Ranking antibody Fv variants against a Streptomyces phosphopantetheine-binding protein

The target is a phosphopantetheine-binding protein from Streptomyces.

Target sequence, possibly a single domain: MTFDELKNLLVSLGLDPAEITPESTREEAGLDSLLLTELALVLRKERGIPVPEEELYAAPTVAAIEGLVARYAAVA

Starting Fv, with heavy (H:) and light (L:) chains each numbered sequentially: VH: QVQLQESGPGLVKPSQTLSLTCSFSGFSLSTRGMGVGWIRQPSGKGLEWLAHIDWDDDKAYNPSLKSRLTISKDTSKNQVSLKITSVTAADTAVYFCARIGLQSLSLDSWGQGTLVTVSS VL: DIQMTQSTSSLSASVGDRVTITCRASQSIIVNLNWYQQKPGKAVKLLIYIASTLQSGVPSRFSGSGSGTDYTLTISSLQQEDFATYFCQQPFSLSLTFGQGTKLEIK

Predicted complex (target, then binder):
């Protein structure tokens, strides 16, 4: 999954595309705990990418989230 | 106070269909991300996942048993059912149902189990 | 299918001991590993999920670690109520699989 694909997914969850850069923190992008739970569910159910919500919660930036998604997608 | 309880026939003859019901409370399958799964354990043996069904009616089955398994739900009754066709002695086990959160596929609340014996 | 192997089927220990139970996956599951406790006649209990996160209500003497293929469950000071069978389980794939179990017995 590319950064642009992740960004499109985050926008589909209701995030503002202007706030989504690789350097954005979760707070800056608007990723609260409810949206991280939803992201984990969508990744697992719709994309077959089994990233646990706890790992998403620990990621400090959108770039770190992209790295997690890429790592899980490469092994899945 | 999530609670799950299995019910089943106790004794089933070989070649028949085994029908199990999981009745639960404290959560609903109308809730996004919730599911219920079935796990069995032959005496003195390990745990074997059989199937699960989620809130939007998607299903997953153990591939080695898939041709014999049917899972279904009745959301209004808080019930999940499992059928296993063409049973043999190898299907003798304690059968558990459990709540599964689809974000992590963890089985976070289990029933006490019901013994099913396949015998002539 | 991802096979989960618990190489020790039975382990004897005394109250107060530090106990380690191991689990190996046939391929990397990154950190997607759950631990369960089973006592005879009781409902199975989730102890740890995502390799190291304690489930609510689980005593802090339980801990989990590992990544990739190799995982451990540790009980730092064994209590009488901890004698049970412990199972690992991977939720990485939709085809969930369990280890064979490790029975922890009183020495």
């Amino acid at each position: 999954m590319t950064f642009d694909e992740l960004k499109n997914l985050l926008v589909s969850l209701g995030l503002d595309p202007a706030e989504i850069t690789p350097e954005s923190t979760r707070e800056e992008a608007g990723l609260d705990s409810l949206l991280l739970t939803e992201l984990a569910l969508v990744l697992r159910k719709e994309r077959g990418i089994p990233v646990p919500e706890e790992e998403l919660y620990a990621a400090p930036t959108v770039a770190a989230i992209e790295g997690l998604v890429a790592r899980y997608a490469a092994v899945a | 106070q999530v609670q799950l309880q299995e019910s089943g026939p106790g004794l089933v003859k070989p070649s028949q269909t085994l029908s199990l019901t999981c009745s639960f409370s404290g959560f609903s399958l109308s809730t996004r991300g919730m599911g219920v799964g079935w796990i069995r354990q032959p005496s003195g043996k390990g745990l074997e996942w059989l199937a699960h069904i989620d809130w939007d009616d998607d299903k997953a089955y153990n591939p080695s048993l898939k041709s014999r398994l049917t899972i279904s739900k009745d959301t209004s009754k808080n019930q999940v059912s499992l059928k296993i066709t063409s049973v043999t002695a190898a299907d003798t086990a304690v059968y558990f149902c459990a709540r599964i959160g689809l974000q992590s596929l963890s089985l976070d609340s289990w029933g006490q189990g019901t013994l099913v014996t396949v015998s002539s | 299918d991802i096979q989960m192997t618990q190489s020790t089927s039975s382990l004897s220990a005394s109250v107060g001991d530090r106990v380690t139970i191991t689990c190996r996956a046939s391929q990397s599951i990154i950190v997607n590993l759950n631990w369960y406790q089973q006592k005879p006649g009781k409902a199975v209990k989730l102890l740890i999920y995502i390799a190291s996160t304690l489930q609510s209500g689980v005593p802090s003497r339980f801990s989990g670690s590992g990544s990739g293929t190799d995982y451990t469950l540790t009980i730092s000071s064994l209590q009488q109520e901890d004698f049970a069978t412990y199972f690992c389980q991977q939720p990485f794939s939709l085809s969930l699989t369990f280890g064979q179990g490790t029975k922890l017995e009183i020495k």

All structures and binding effects here are computed estimates, and none has been tested in the lab.

The first variant pairs H:p.Arg32Pro in CDR-H1 with L:p.Ile30Tyr in CDR-L1. Think of the pair as a large downgrade to predicted binding. In the starting design, H:Arg32 forms a salt bridge with target Glu38 and rests against Leu41, while L:Ile30 nestles against target Arg71, Tyr72 and Val75. The variant cannot be placed reliably on the target, so its contacts are unknown. Proline removes a charge and constrains the backbone, and tyrosine needs more room than isoleucine, so either swap could be responsible. The starting design remains the current lead.

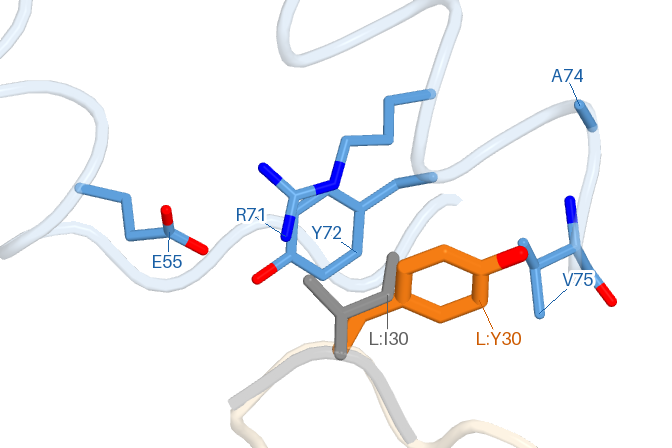
L:p.Ile30Tyr is shown with the variant overlaid on the earlier design's pose, with the old side chain in gray, the new one in orange, and target Glu55, Arg71, Tyr72, Ala74 and Val75 in blue. Throughout, dashed lines are the polar contacts of just the one model drawn; the text counts only contacts that most of the models share.

L:p.Ile30Gly is evaluated alone for its effect on binding, and the prediction is strongly unfavorable. Glycine has no side chain to lay against target Arg71, Tyr72 and Val75, and no dependable binding pose emerges. A reasonable inference is that the isoleucine anchors CDR-L1 on this helical patch, although the extra flexibility of glycine could also unsettle the loop.

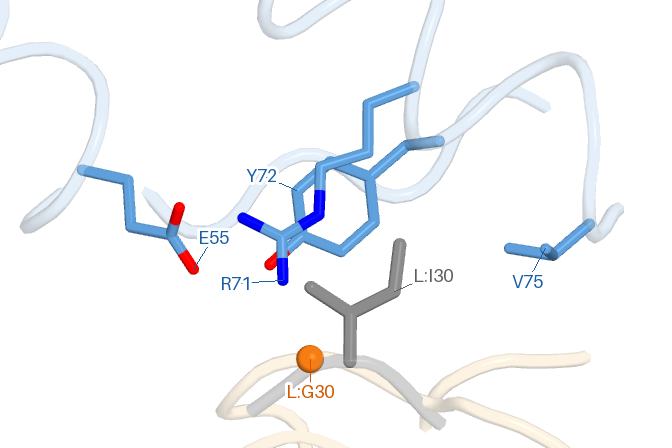
L:p.Ile30Gly is shown with target Glu55, Arg71, Tyr72 and Val75.

If H:p.Leu102Phe is made in CDR-H3, binding is predicted to be comparable to that of the current lead. The leucine hydrogen-bonds to target Arg44 through its backbone. With phenylalanine that bond is absent, and the residue only grazes target Leu41 and Arg44. The larger side chain seems to be tolerated without finding much to grip, and the lead stays unchanged.

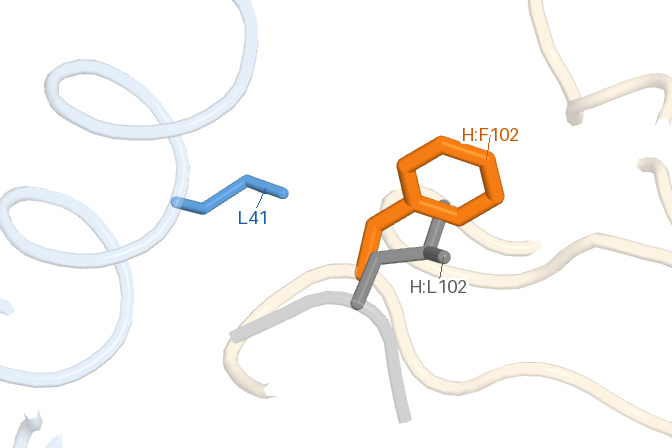
H:p.Leu102Phe is shown beside target Leu41.

The next swap is L:p.Ser28Tyr, in CDR-L1. Think of it as a major downgrade to modeled binding. The serine makes only glancing contact with target Val75, yet the tyrosine variant has no trustworthy pose. So light a contact does not explain the loss. The ring may crowd the interface or disturb the loop that carries L:Ile30.

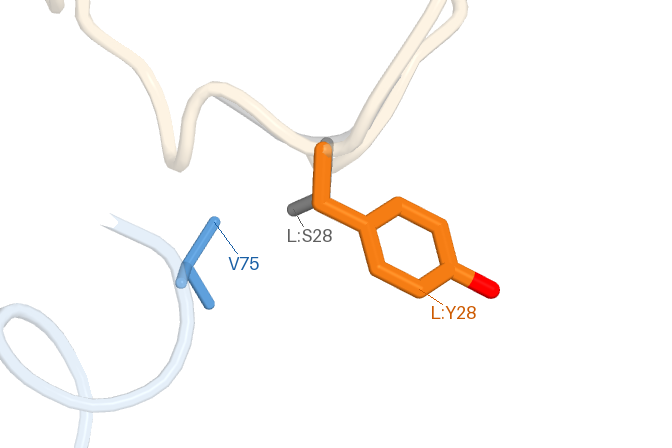
L:p.Ser28Tyr is shown beside target Val75.

H:p.Trp55Glu in CDR-H2 and H:p.Leu102Met in CDR-H3 are evaluated together, and the computed call on binding is strongly unfavorable. In the lead, H:Trp55 lies against target Leu41 and Lys45, and the H:Leu102 backbone bonds to target Arg44. The variant's placement is too uncertain to say what replaces these contacts. Glutamate might look like a partner for Lys45, but it gives up a broad nonpolar face and adds negative charge between H:Asp54 and H:Asp56. That is a plausible cause, though the methionine's share cannot be separated out.

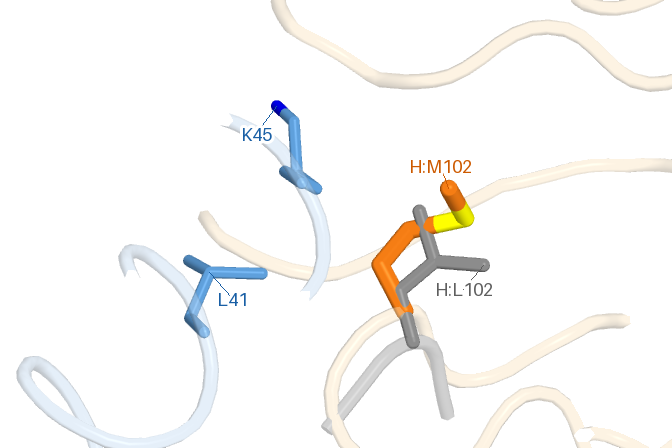
H:p.Leu102Met is shown with target Leu41 and Lys45.

If L:p.Tyr49Arg is made, at the framework position just before CDR-L2, binding is expected to be better. The tyrosine simply leans on target Glu54, whereas the arginine forms a salt bridge with it. A long, positively charged side chain probably suits this acidic stretch of target helix, Glu53 to Glu55, better than a neutral ring does. This variant becomes the current lead.

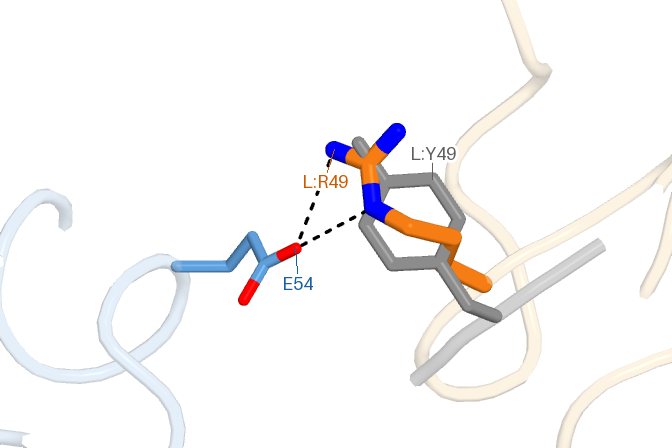
L:p.Tyr49Arg is shown with target Glu54.

The next variant combines L:p.Asn32Leu in CDR-L1 with L:p.Ile50Trp in CDR-L2. Think of these as a downgrade to predicted binding. L:Asn32 hydrogen-bonds to target Tyr72, and leucine trades that bond for nonpolar contact with Pro50, Pro52 and Tyr72. L:Ile50 touches target Pro52, and tryptophan reaches Glu54 as well. Meanwhile, L:Val31 loses contact with target Glu55 and L:Phe92 with target Tyr72. The new side chains may gain their contacts by displacing their neighbors, but neither can be blamed alone, and neither is kept.

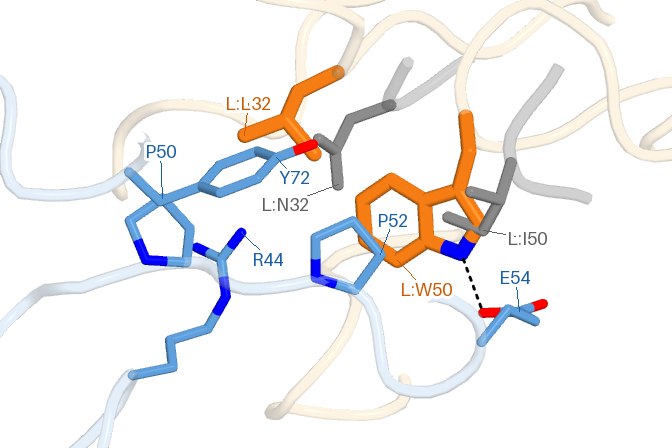
L:p.Asn32Leu and L:p.Ile50Trp are shown with target Arg44, Pro50, Pro52, Glu54 and Tyr72.

H:p.Gln103Val, in CDR-H3, is assessed for its effect on binding, and the prediction is favorable. In the current lead the glutamine lies along target Thr37, Ala40 and Leu41. Valine keeps Ala40 and Leu41 and adds a hydrogen bond from its backbone to target Arg44, and the L:Phe92 backbone also picks up Arg44. In exchange, L:Val31 loses target Glu55 and L:Asn32 loses its bond to target Tyr72. A compact hydrophobic residue plausibly fits this nonpolar helix face and lets the loops settle around the arginine. The swap joins L:Arg49 in the lead.

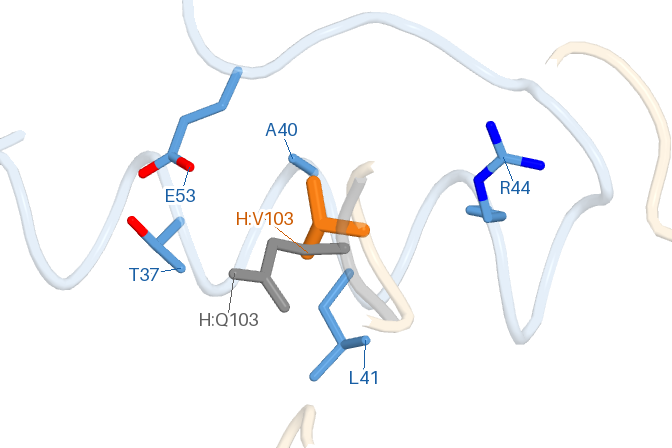
H:p.Gln103Val is shown with target Thr37, Ala40, Leu41, Arg44 and Glu53.

If L:p.Pro91Gly is made in CDR-L3, modeled binding comes out better. Both residues hydrogen-bond to target Arg44 through the backbone, so the visible differences lie elsewhere: H:Val103 now reaches target Pro52, and L:Val31 regains target Glu55. Removing the proline ring may provide room or flexibility for the neighboring loops to seat more closely. The glycine is carried forward.

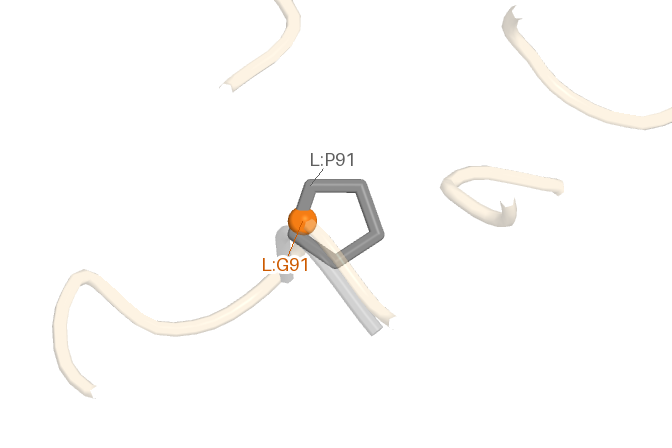
L:p.Pro91Gly is shown with no target residue near enough to be drawn.

Next comes H:p.Gly33Arg, in CDR-H1. Think of it as a large downgrade to predicted binding. The glycine only brushes target Leu41, while arginine presses against Thr37 and Leu41 and forms a salt bridge with Glu38. That looks attractive locally, but H:Asp56 loses its packing against target Lys45, and L:Ile50 loses the contact it has with target Glu54 in the current lead. A long side chain here may act as a wedge that shifts the rest of the interface. The lead keeps its glycine.

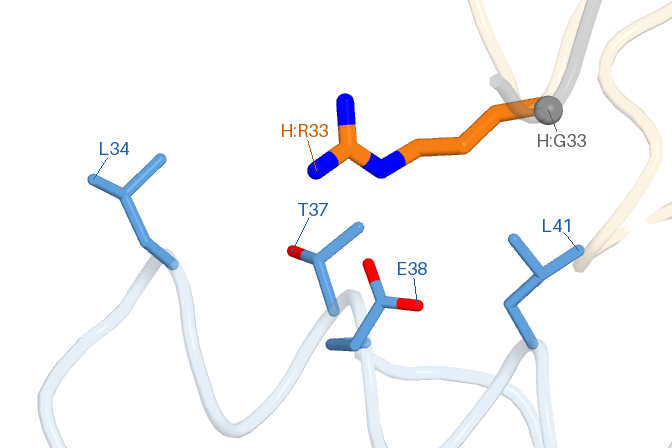
H:p.Gly33Arg is shown with target Leu34, Thr37, Glu38 and Leu41.

H:p.Leu105Val, in CDR-H3, is evaluated against the same lead, and the computed effect on binding is unfavorable. Leucine and valine both sit against target Arg44, but the variant lacks the salt bridge between H:Asp56 and target Lys45. The shorter, beta-branched side chain may support that helix in a somewhat different position, though the contacts show no direct link. Leucine stays.

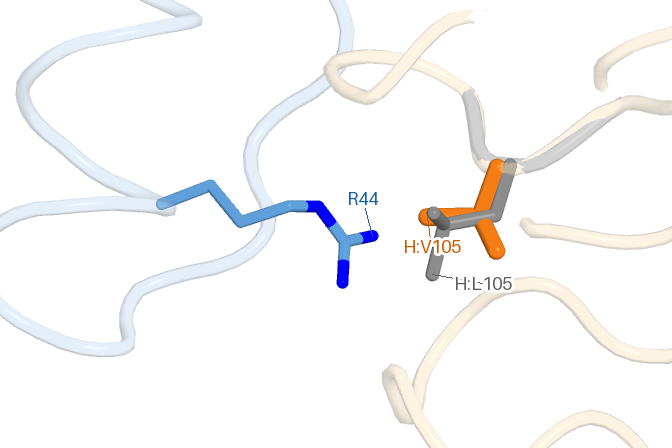
H:p.Leu105Val is shown with target Arg44.

If H:p.Asp58Asn is made in CDR-H2, binding is expected to be poorer. The aspartate forms a salt bridge with target Lys45, and asparagine hardly engages that lysine at all. Since these side chains are nearly the same size and shape, the missing charge is the likely reason. Even with H:Asp54 and H:Asp56 nearby, this carboxylate appears to matter, and it is retained.

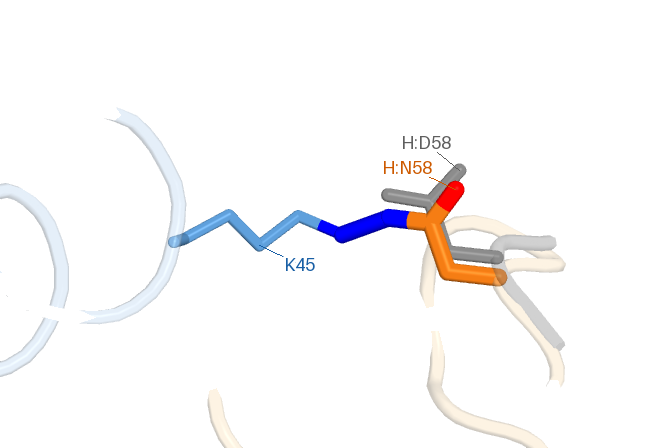
H:p.Asp58Asn is shown with target Lys45.

Another variant joins H:p.Ala60Tyr in CDR-H2 with H:p.Leu102Phe in CDR-H3. Think of the combination as an upgrade to predicted binding. H:Ala60 has no consistent contact with the target, and tyrosine just skims Lys45. H:Phe102 preserves the leucine's backbone bond to target Arg44 and also lies against Arg44 and Lys45, whose long aliphatic stems can suit an aromatic ring. The same phenylalanine was roughly neutral in the starting design, so its value may depend on the tyrosine or on the swaps adopted since, or the tyrosine may supply the gain itself. Both enter the current lead, with the credit unresolved.

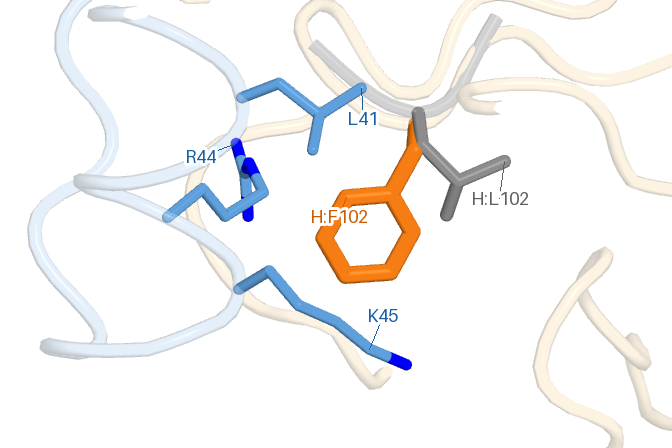
H:p.Leu102Phe is shown with target Leu41, Arg44 and Lys45.

L:p.Ile30Arg, in CDR-L1, is weighed against this lead, and the predicted effect on binding is strongly unfavorable. Where isoleucine covers target Arg71, Tyr72 and Val75, arginine hydrogen-bonds to the Arg71 backbone and keeps only the packing against Tyr72. The losses spread through the light chain, with L:Val31 leaving target Glu55, L:Ile50 leaving Glu54 and L:Phe92 leaving Tyr72. Taken with the glycine result, this suggests the site needs a well-fitted hydrophobic side chain, and a new hydrogen bond is no substitute. Isoleucine stays.

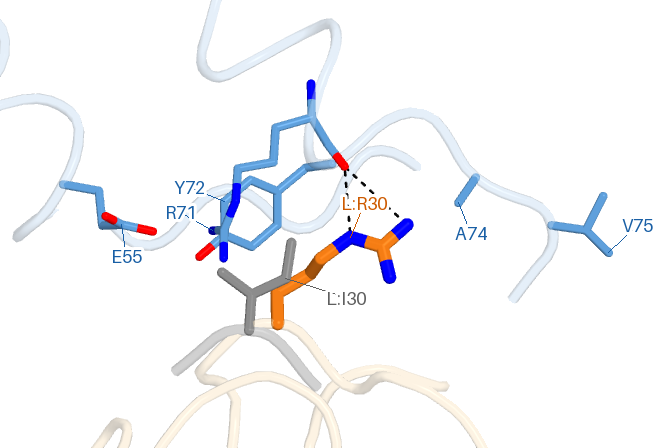
L:p.Ile30Arg is shown with target Glu55, Arg71, Tyr72, Ala74 and Val75.

If H:p.Gly33Leu is made in CDR-H1, binding is predicted to be much poorer. Leucine replaces the glycine's faint contact with target Leu41 by packing against both Thr37 and Leu41. However, H:Val103 loses Leu41, H:Phe102 loses its backbone bond to target Arg44, and H:Asp56 no longer packs against target Lys45. Since a charged and a nonpolar replacement both fare badly, the likelier problem is bulk, or the loss of a backbone shape that glycine allows.

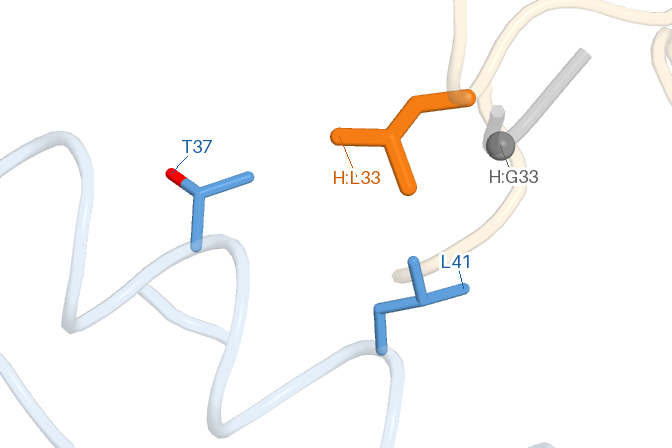
H:p.Gly33Leu is shown with target Thr37 and Leu41.

The best design overall carries H:p.Ala60Tyr, H:p.Leu102Phe, H:p.Gln103Val, L:p.Tyr49Arg and L:p.Pro91Gly. Its predicted binding is far better than that of the starting Fv, and its interface is modeled with confidence.

Final Fv: VH: QVQLQESGPGLVKPSQTLSLTCSFSGFSLSTRGMGVGWIRQPSGKGLEWLAHIDWDDDKYYNPSLKSRLTISKDTSKNQVSLKITSVTAADTAVYFCARIGFVSLSLDSWGQGTLVTVSS VL: DIQMTQSTSSLSASVGDRVTITCRASQSIIVNLNWYQQKPGKAVKLLIRIASTLQSGVPSRFSGSGSGTDYTLTISSLQQEDFATYFCQQGFSLSLTFGQGTKLEIK

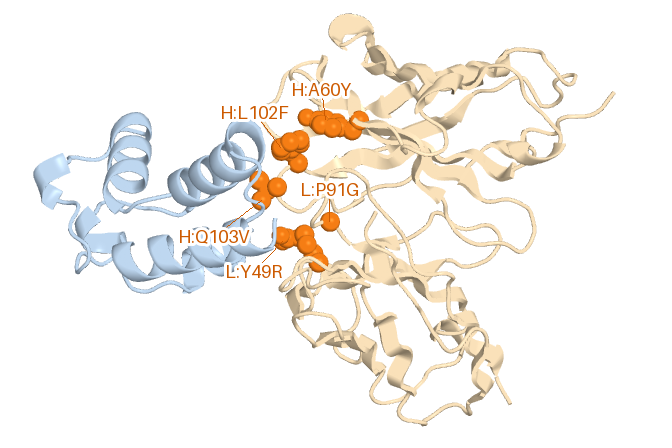
The whole final complex is shown with the target in pale blue, the binder in pale orange, and the side chains that differ from the start as orange spheres.

The predictions favor a binder built around target Arg44 and Lys45, each handled differently. Arg44 takes hydrogen bonds from the backbones of H:Phe102, H:Val103, L:Gly91 and L:Phe92, with H:Leu105 packed alongside. The preferred side chains there are a compact hydrophobe at H:103 facing target Ala40 and Leu41, glycine over proline at L:91, and leucine over valine at H:105. Lys45 is met by negative charge from H:Asp54, H:Asp56 and H:Asp58 and by aromatic surface from H:Trp55 and H:Phe102, the latter showing a gain only in the variant that also adds H:Tyr60.

Around that center, the models favor arginines facing the target's acids, with H:Arg32 at Glu38 and L:Arg49 at Glu54. They also favor hydrophobic cover from L:Ile30 and L:Phe92 over target Tyr72 and Val75. They argue against bulk at H:33 or L:28, neutralizing H:Asp58, and replacing L:Ile30 with glycine or arginine. Proline at H:32, tyrosine at L:30, glutamate at H:55, methionine at H:102, leucine at L:32 and tryptophan at L:50 deserve caution, though each is seen only in a paired swap. On this target, a new local contact tends to be a poor trade in the predictions when the rest of the interface loosens to make room for it.